The starting design was a 63-residue minibinder that lay with its first strand paired along an exposed strand of the target, the ferric uptake regulation protein from Alphaproteobacteria.

Target sequence: MTSDVQANSKRVSNHLRVLRILRQSNGPLTAYQILNLLRKHGISGPTTVYRALDRLIESGQVHRIESLNAYVICSNPGHRSAAGFVICDRCGGVSEFFDAEVEARLRQLAEDLGFGIRAGNIEVRGKCGDCLALPRKAGAQL

Starting binder sequence: SNPEVNIYLIAEGEKRPVLQISIELQDDGNFLVQVKLKYKGKEEEMELTFEQLVDWLKKFFSQ

Modelled complex:
């Protein structure tokens, strides 16, 4: 609630605030969820959030999960290859994976189609092993 | 919900995907494949069979 709008270059920048929020989160956050958490620091504009996220994505510290319209911390910062995610539709769990051969093949595909690749994402959605082990009749057996 | 794989490629100079390949396992055991391409003023969207997707991919990964 207090303002830190003074021109002090030693204050935490907005992209570092966003990074901290994502590091403290238990899962992916949408831009609106991030904005809500930033309001206590006097930030109310969505443009500020998107600019911070763009910067963090370009630096490889954050990934956008396209199918969720949400953002997560990169588990291997500085990695610029294709990112893979396994997403459980039941529990919301997200795991990041990386495979150099998959990255190389995606890069070759983009080149053959006539464009340079900046990033590639593989998003696998389904149910994790734990959720598949749950009874299908959970609602009937409660 | 049906299992689904999405592949997103983002071209140099773009912030959002220019290519999306979606592969969904349907209830009857068949795959529904959708390809969306939006690049340099071209927009294409098509449905493929799984075999057509495999053939399309093989074109780019063969010697």
């Amino acid at each position: 609630m207090t303002s830190d709008v003074q021109a002090n270059s030693k204050r935490v920048s907005n992209h570092l605030r966003v990074l901290r929020i994502l590091r403290q989160s238990n899962g992916p956050l949408t831009a609106y969820q991030i904005l809500n958490l930033l309001r206590k620091h006097g930030i109310s504009g969505p443009t500020t959030v998107y600019r911070a996220l763009d910067r963090l994505i370009e630096s490889g510290q954050v990934h956008r999960i396209e199918s969720l319209n949400a953002y997560v911390i990169c588990s291997n910062p500085g990695h610029r290859s294709a990112a893979g995610f396994v997403i459980c539709d039941r529990c919301g769990g997200v795991s990041e994976f990386f495979d150099a051969e998959v990255e190389a093949r995606l890069r070759q595909l983009a080149e053959d189609l006539g464009f340079g690749i900046r990033a590639g994402n593989i998003e696998v959605r389904g149910k994790c092993g734990d959720c598949l082990a749950l009874p299908r009749k959970a609602g009937a057996q409660l | 919900s049906n299992p689904e794989v999405n592949i997103y490629l983002i071209a140099e100079g773009e912030k959002r995907p220019v290519l999306q390949i979606s592969i969904e396992l349907q209830d009857d055991g068949n795959f529904l494949v959708q390809v969306k391409l939006k690049y340099k003023g071209k927009e294409e969207e098509m449905e493929l069979t799984f075999e057509q997707l495999v053939d399309w991919l093989k074109k780019f990964f063969s010697q």

Backbone hydrogen bonds joined binder residues 4, 6, 8, 10 and 12 to the target between Gly116 and Arg125. The binder's Leu9 rested on a hydrophobic patch formed by target Leu106, Leu109 and Phe115, while its Lys15 and Arg16 made salt bridges with target Asp54 and Glu66. All structures and mutation effects described here were inferred from computer predictions, and none was measured.

The first variant, V54P, was computed to be favorable. This binder loop position had no lasting contact with the target as either valine or proline. Nearby, however, binder Trp56 settled against target Arg105 and Leu106, and binder Phe60 moved from target Leu113 to Ile122. Proline restricts the backbone and may have helped position the helix that carried both aromatic residues. This variant became the working design.

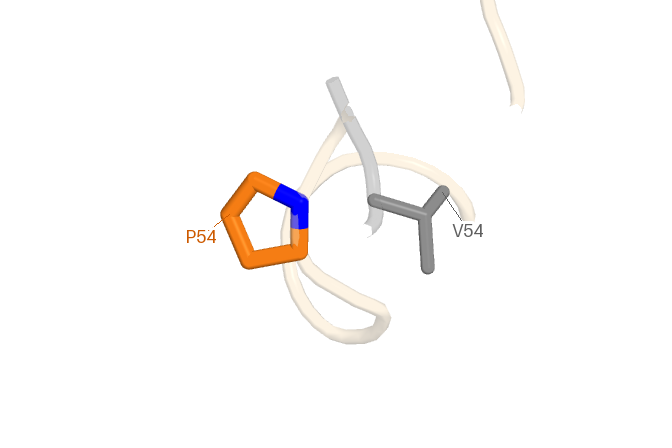
V54P is shown with the old side chain in gray and the new in orange; target residues, blue in close-ups, are too distant to appear here. These views use one predicted model apiece and draw its polar contacts as dashes; some don't hold up in repeat predictions, and the text doesn't count them.

With S1R+I10E, the modelled interaction got weaker. Binder Arg1 formed a salt bridge with target Asp89 but also approached the like-charged Arg125. Binder Glu10 paired with target Arg118, yet lacked the backbone hydrogen bond and packing that isoleucine had with target Ala119. The new salt bridges may not have repaid the repulsion and poorer strand pairing, and both mutations were dropped.

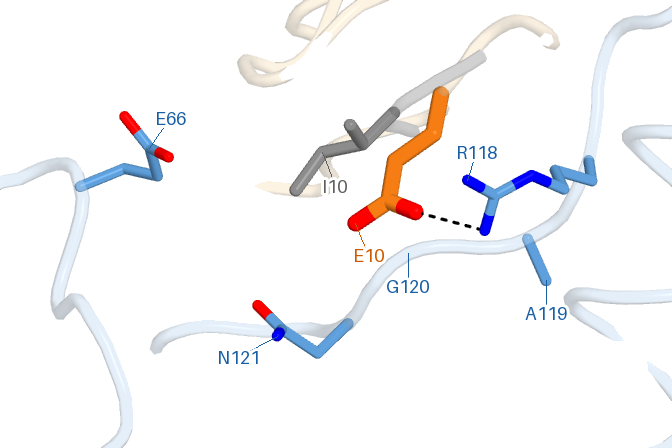
I10E is shown with target Glu66 and Arg118 through Asn121.

The I7R variant was predicted to bind far more weakly. Binder Ile7 had rested against target Ile122, and with arginine there the binder could no longer be placed reliably. A long, charged side chain was probably hard to accommodate against this nonpolar surface.

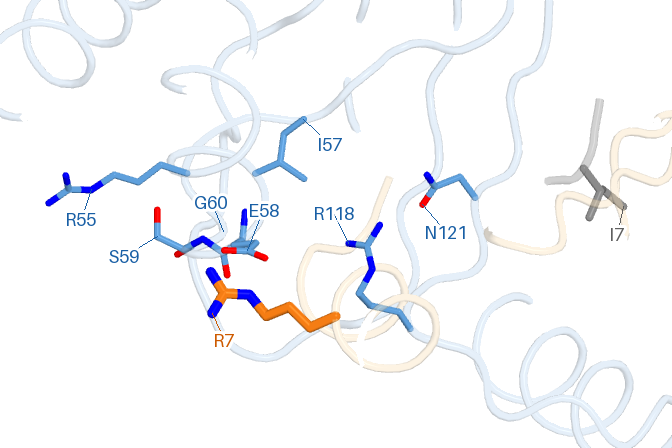
I7R is overlaid on the earlier design's pose, with target residues including Arg55, Glu58, Arg118 and Asn121.

A11Q was computed to be unfavorable. Alanine and glutamine alike only grazed target Gly116, Ile117 and Arg118, and binder Ser1 gained a hydrogen bond to target Asp89. These contacts did not explain the decline, and alanine stayed.

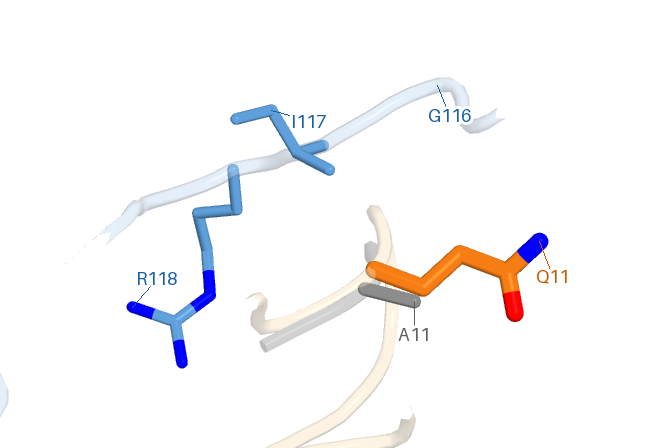
A11Q appears beside target Gly116, Ile117 and Arg118.

E4T+N6F+M46K made the modelled interaction stronger. Binder positions 4 and 6 kept their backbone hydrogen bonds, while the new Phe6 ring lay against target Ser67 and Arg125. Binder Tyr8 also reached Ser67 and hydrogen-bonded to its backbone, although binder Ile7 and Phe60 drew away from target Ile122. Binder position 46 remained outside the interface. An aromatic ring can pack well against arginine, making Phe6 a plausible contributor, but its effect was not isolated. All three mutations entered the working design.

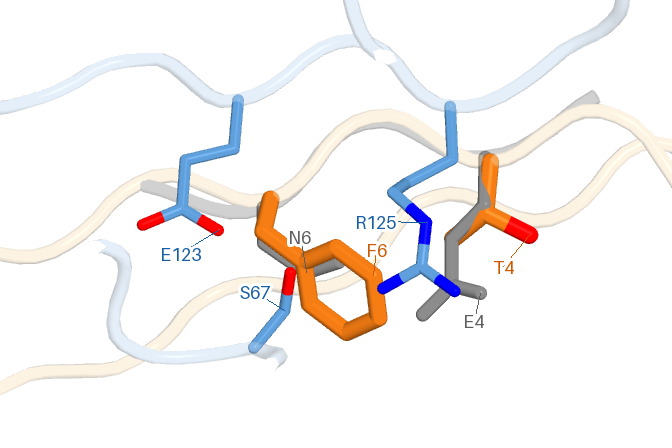
N6F and E4T are shown with target Ser67, Glu123 and Arg125.

P3Q+K42R left predicted binding about the same. Binder Pro3 had only brushed target Arg125, whereas Gln3 lay against target Val124. Binder Ile7 and Phe60 regained target Ile122, and Ile7 also met target Leu106, while binder position 42 stayed clear of the target. The added contacts brought no evident gain, so the working design was unchanged.

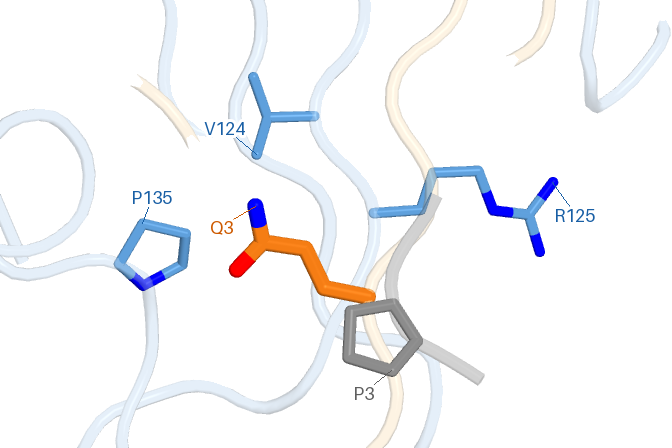
P3Q is drawn with target Val124, Arg125 and Pro135.

T4D+P17K was computed to be strongly unfavorable. Binder Asp4 preserved the backbone bond to target Arg125, but Lys17 gave up proline's contact with target Glu66. The surrounding binder loop also loosened: Glu12 lost its packing against target Gly116, Glu14 its hydrogen bond to target Arg118, and Lys15 its salt bridge to target Asp54. Proline may have held this loop in shape, although a cost from Asp4 could not be excluded.

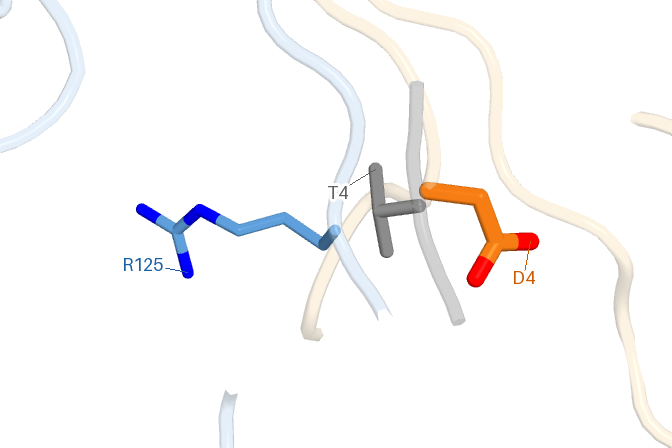
T4D is shown next to target Arg125.

For I7Q+I10R+E12D, predicted binding was much weaker, and no dependable arrangement of the complex emerged. Previously, binder Ile7 had sat lightly against target Leu106 and Ile122, while binder Ile10 and Glu12 had held the target stretch from Gly116 to Ala119. Placing a polar group at position 7 echoed I7R, but any of the three mutations could have contributed.

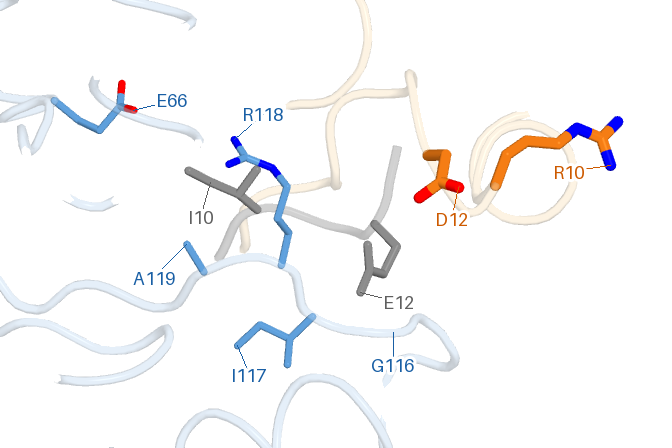
I10R and E12D are superimposed on the earlier design's pose, with target Glu66 and Gly116 through Ala119.

I7S alone also made the modelled interaction far weaker, leaving the binder's placement uncertain. In the working design, Ile7 had made only glancing contact with target Leu106, Asn121 and Ile122. Since small serine and large arginine both fared badly, the likely requirement was hydrophobic character, perhaps together with isoleucine's preference for strands. Light contact did not mean that a residue was dispensable.

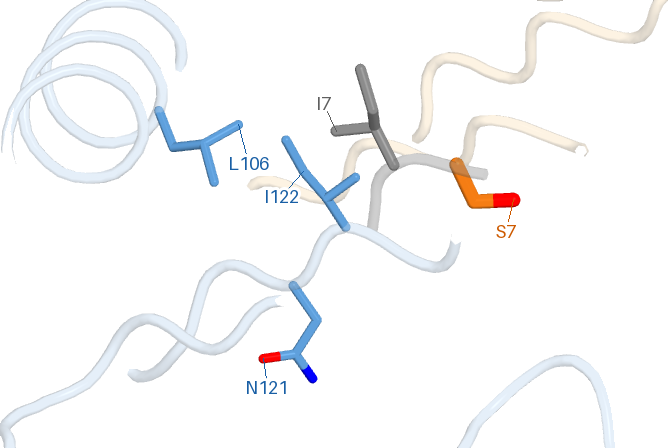
I7S is laid onto the earlier design's pose near target Leu106, Asn121 and Ile122.

The Y8K+P17Y variant was predicted to bind much more weakly. Binder Tyr8 had spanned target Glu66, Ser67 and Glu123, with binder Pro17 also against Glu66, and after the change no trustworthy binding geometry was found. Lysine might have seemed a good partner for the glutamates, but it lacked tyrosine's flat packing surface. The simultaneous loss of proline offered another possible cause.

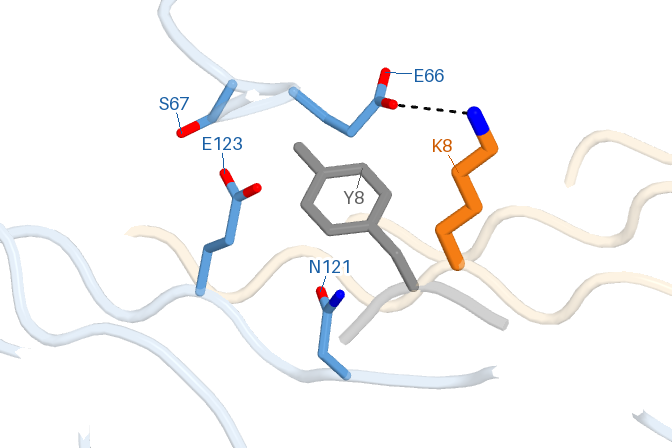
Y8K is shown among target Glu66, Ser67, Asn121 and Glu123.

Y8H+A11T was computed to be unfavorable. Binder His8 kept the backbone bond to target Asn121 but no longer reached target Ser67. Binder Thr11 traded alanine's contact with target Phe115 for a hydrogen bond to the backbone of target Gly116, and neighboring Glu12 lost packing against target Gly116 and Ile117. Either the smaller ring or the bulkier residue at position 11 could have been responsible, the latter agreeing with A11Q.

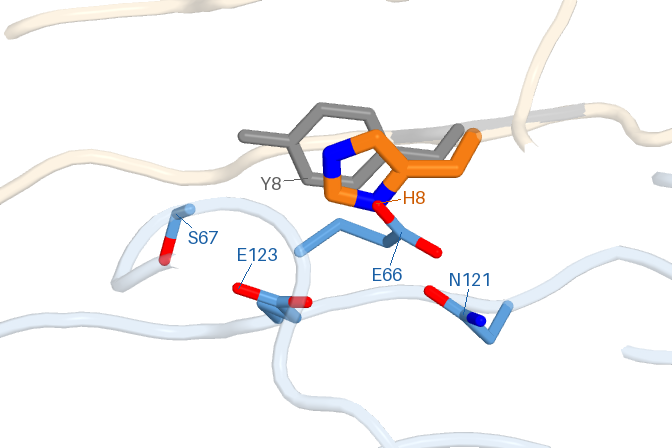
Y8H appears with target Glu66, Ser67, Asn121 and Glu123.

On its own, K42R was computed to be roughly neutral. Neither side chain engaged the target consistently, and the exchange preserved the positive charge on the binder's fourth strand. The working design kept lysine.

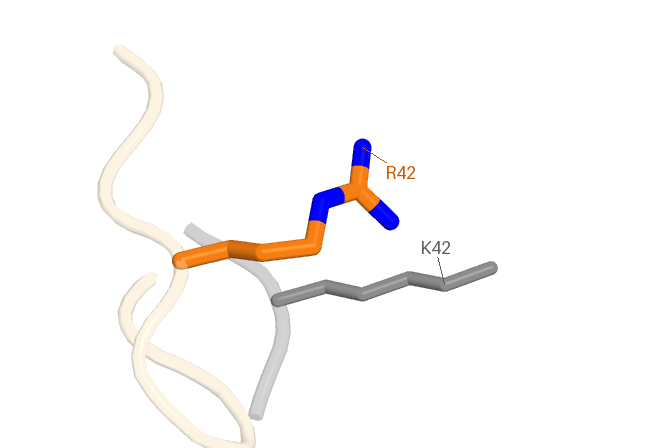
K42R is shown with no target residue near enough to draw.

The modelled interaction weakened with T4Q+L9Y. Binder Gln4 retained the backbone bond to target Arg125. Binder Leu9 had nestled among target Leu106, Leu109, Ala110 and Phe115; tyrosine left Leu109 and Phe115, reached target Ile117 and Gly120, and hydrogen-bonded to the Leu106 backbone. Meanwhile, binder Glu12 lost its backbone bond to target Gly116. The larger ring may have disturbed that end of the strand pairing, though it was not tested alone.

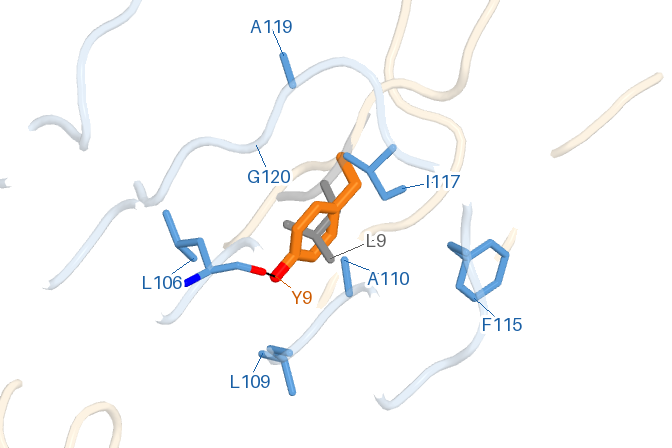
L9Y is drawn with target residues including Leu106, Leu109, Ala110, Phe115 and Ile117.

Y8F made little difference to predicted binding and was not adopted. Phenylalanine still covered target Glu66, Ser67 and Glu123, but could not form the hydrogen bond to the Ser67 backbone. Binder Phe60 also regained target Ile122. This single mutation suggested that the ring at position 8 mattered more than its hydroxyl.

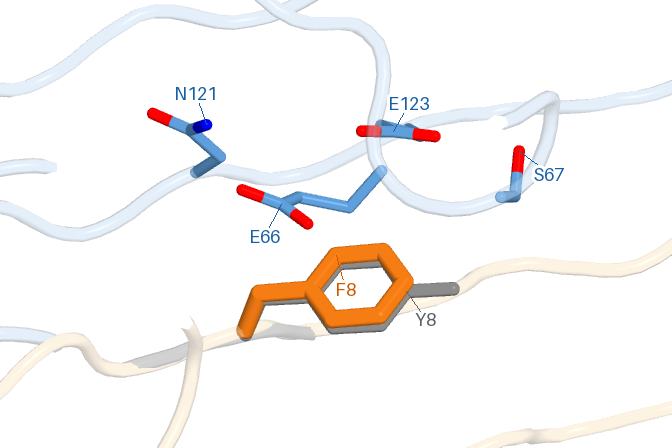
Y8F is shown beside target Glu66, Ser67, Asn121 and Glu123.

F6N+K42R+P54I was predicted to bind more weakly. Returning binder position 6 to asparagine removed its packing against target Ser67 and Arg125, and binder Tyr8 lost Ser67 too. Binder positions 42 and 54 remained away from the target, but binder Trp56 slipped off target Arg105. Since K42R alone had been neutral, the loss probably came from removing Phe6, Pro54 or both.

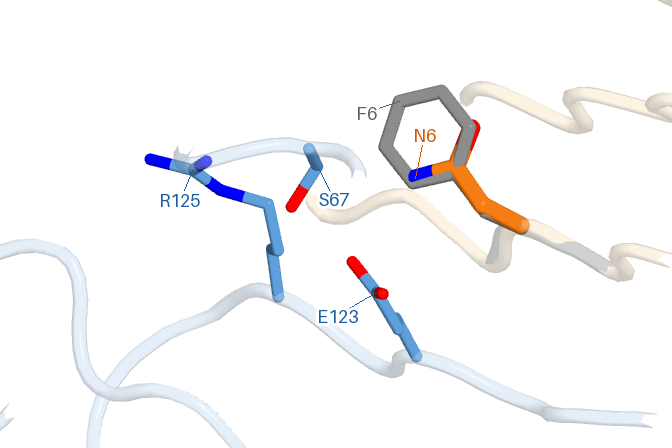
F6N appears with target Ser67, Glu123 and Arg125.

With P3Q+K59S, the binder was predicted to bind more tightly. Its Gln3 again met target Val124, and its Ile7 and Phe60 closed onto target Ile122. Position 59, in the binder's helix, had no persistent target contact before or after. Similar contacts had appeared with P3Q+K42R without benefit, so they did not fully explain the gain; Ser59 may have acted indirectly or together with Gln3. Both mutations joined the working design.

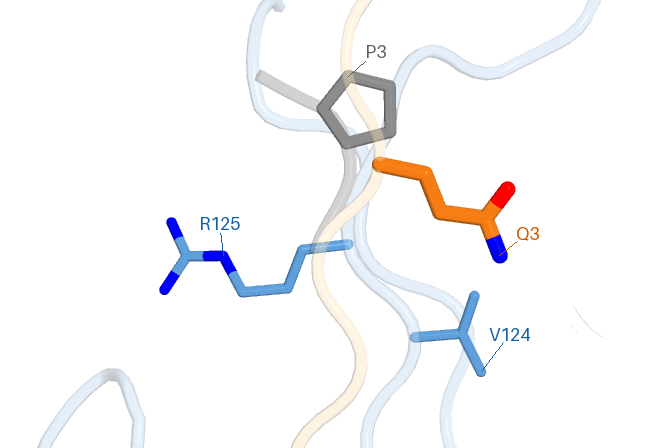
P3Q is shown with target Val124 and Arg125.

N2D+K15H+W56F was computed to be highly unfavorable. Binder position 2 stayed at the fringe of the interface, His15 lost lysine's salt bridge to target Asp54, and Phe56 did not maintain tryptophan's contacts with target Arg105 and Leu106. Binder Gln3, Ile7 and Leu9 also lost packing, although binder Phe61 reached target Leu113 and Phe115. Losing the charge pair and the larger ring were both plausible causes, and none of these mutations was kept.

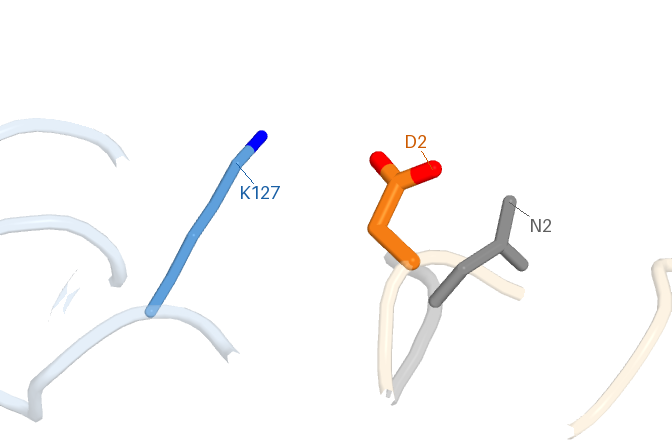
N2D is drawn near target Lys127.

The best design overall was therefore the one obtained with P3Q+K59S. It carried P3Q+E4T+N6F+M46K+V54P+K59S relative to the start and was predicted to bind far more tightly, with a confidently modelled interface.

Final binder sequence: SNQTVFIYLIAEGEKRPVLQISIELQDDGNFLVQVKLKYKGKEEEKELTFEQLPDWLKSFFSQ

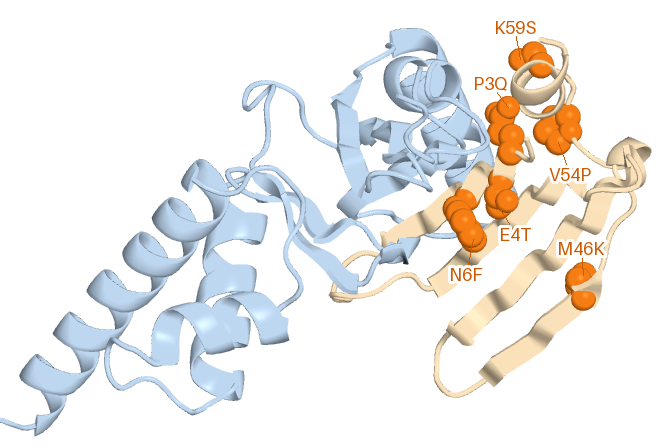
The whole final complex is shown with the target in pale blue, the binder in pale orange and side chains that differ from the start as orange spheres.

For this target, the predictions favored a binder strand with intact backbone pairing along target Gly116 to Arg125. One face of that strand suited aliphatic side chains: binder Val5 against target Val124, Ile7 against Leu106 and Ile122, and Leu9 against Leu109 and Ala110. The other face suited aromatic rings, with binder Phe6 at target Ser67 and Arg125, and tyrosine or phenylalanine at binder position 8 over target Glu66, Ser67 and Glu123. Isoleucine at binder position 10 and a small alanine at 11 completed the favored strand.

Around it, the better predictions kept binder Lys15 paired with target Asp54, binder Pro17 against target Glu66, and binder Trp56 against target Arg105 and Leu106, although these were changed only in combinations. Binder Pro54 helped on its own without touching the target. The clearest thing to avoid was a polar or charged residue at binder position 7. The predictions also disfavored variants that enlarged positions 9 or 11, replaced Pro17, or gained side-chain bonds at the expense of backbone pairing.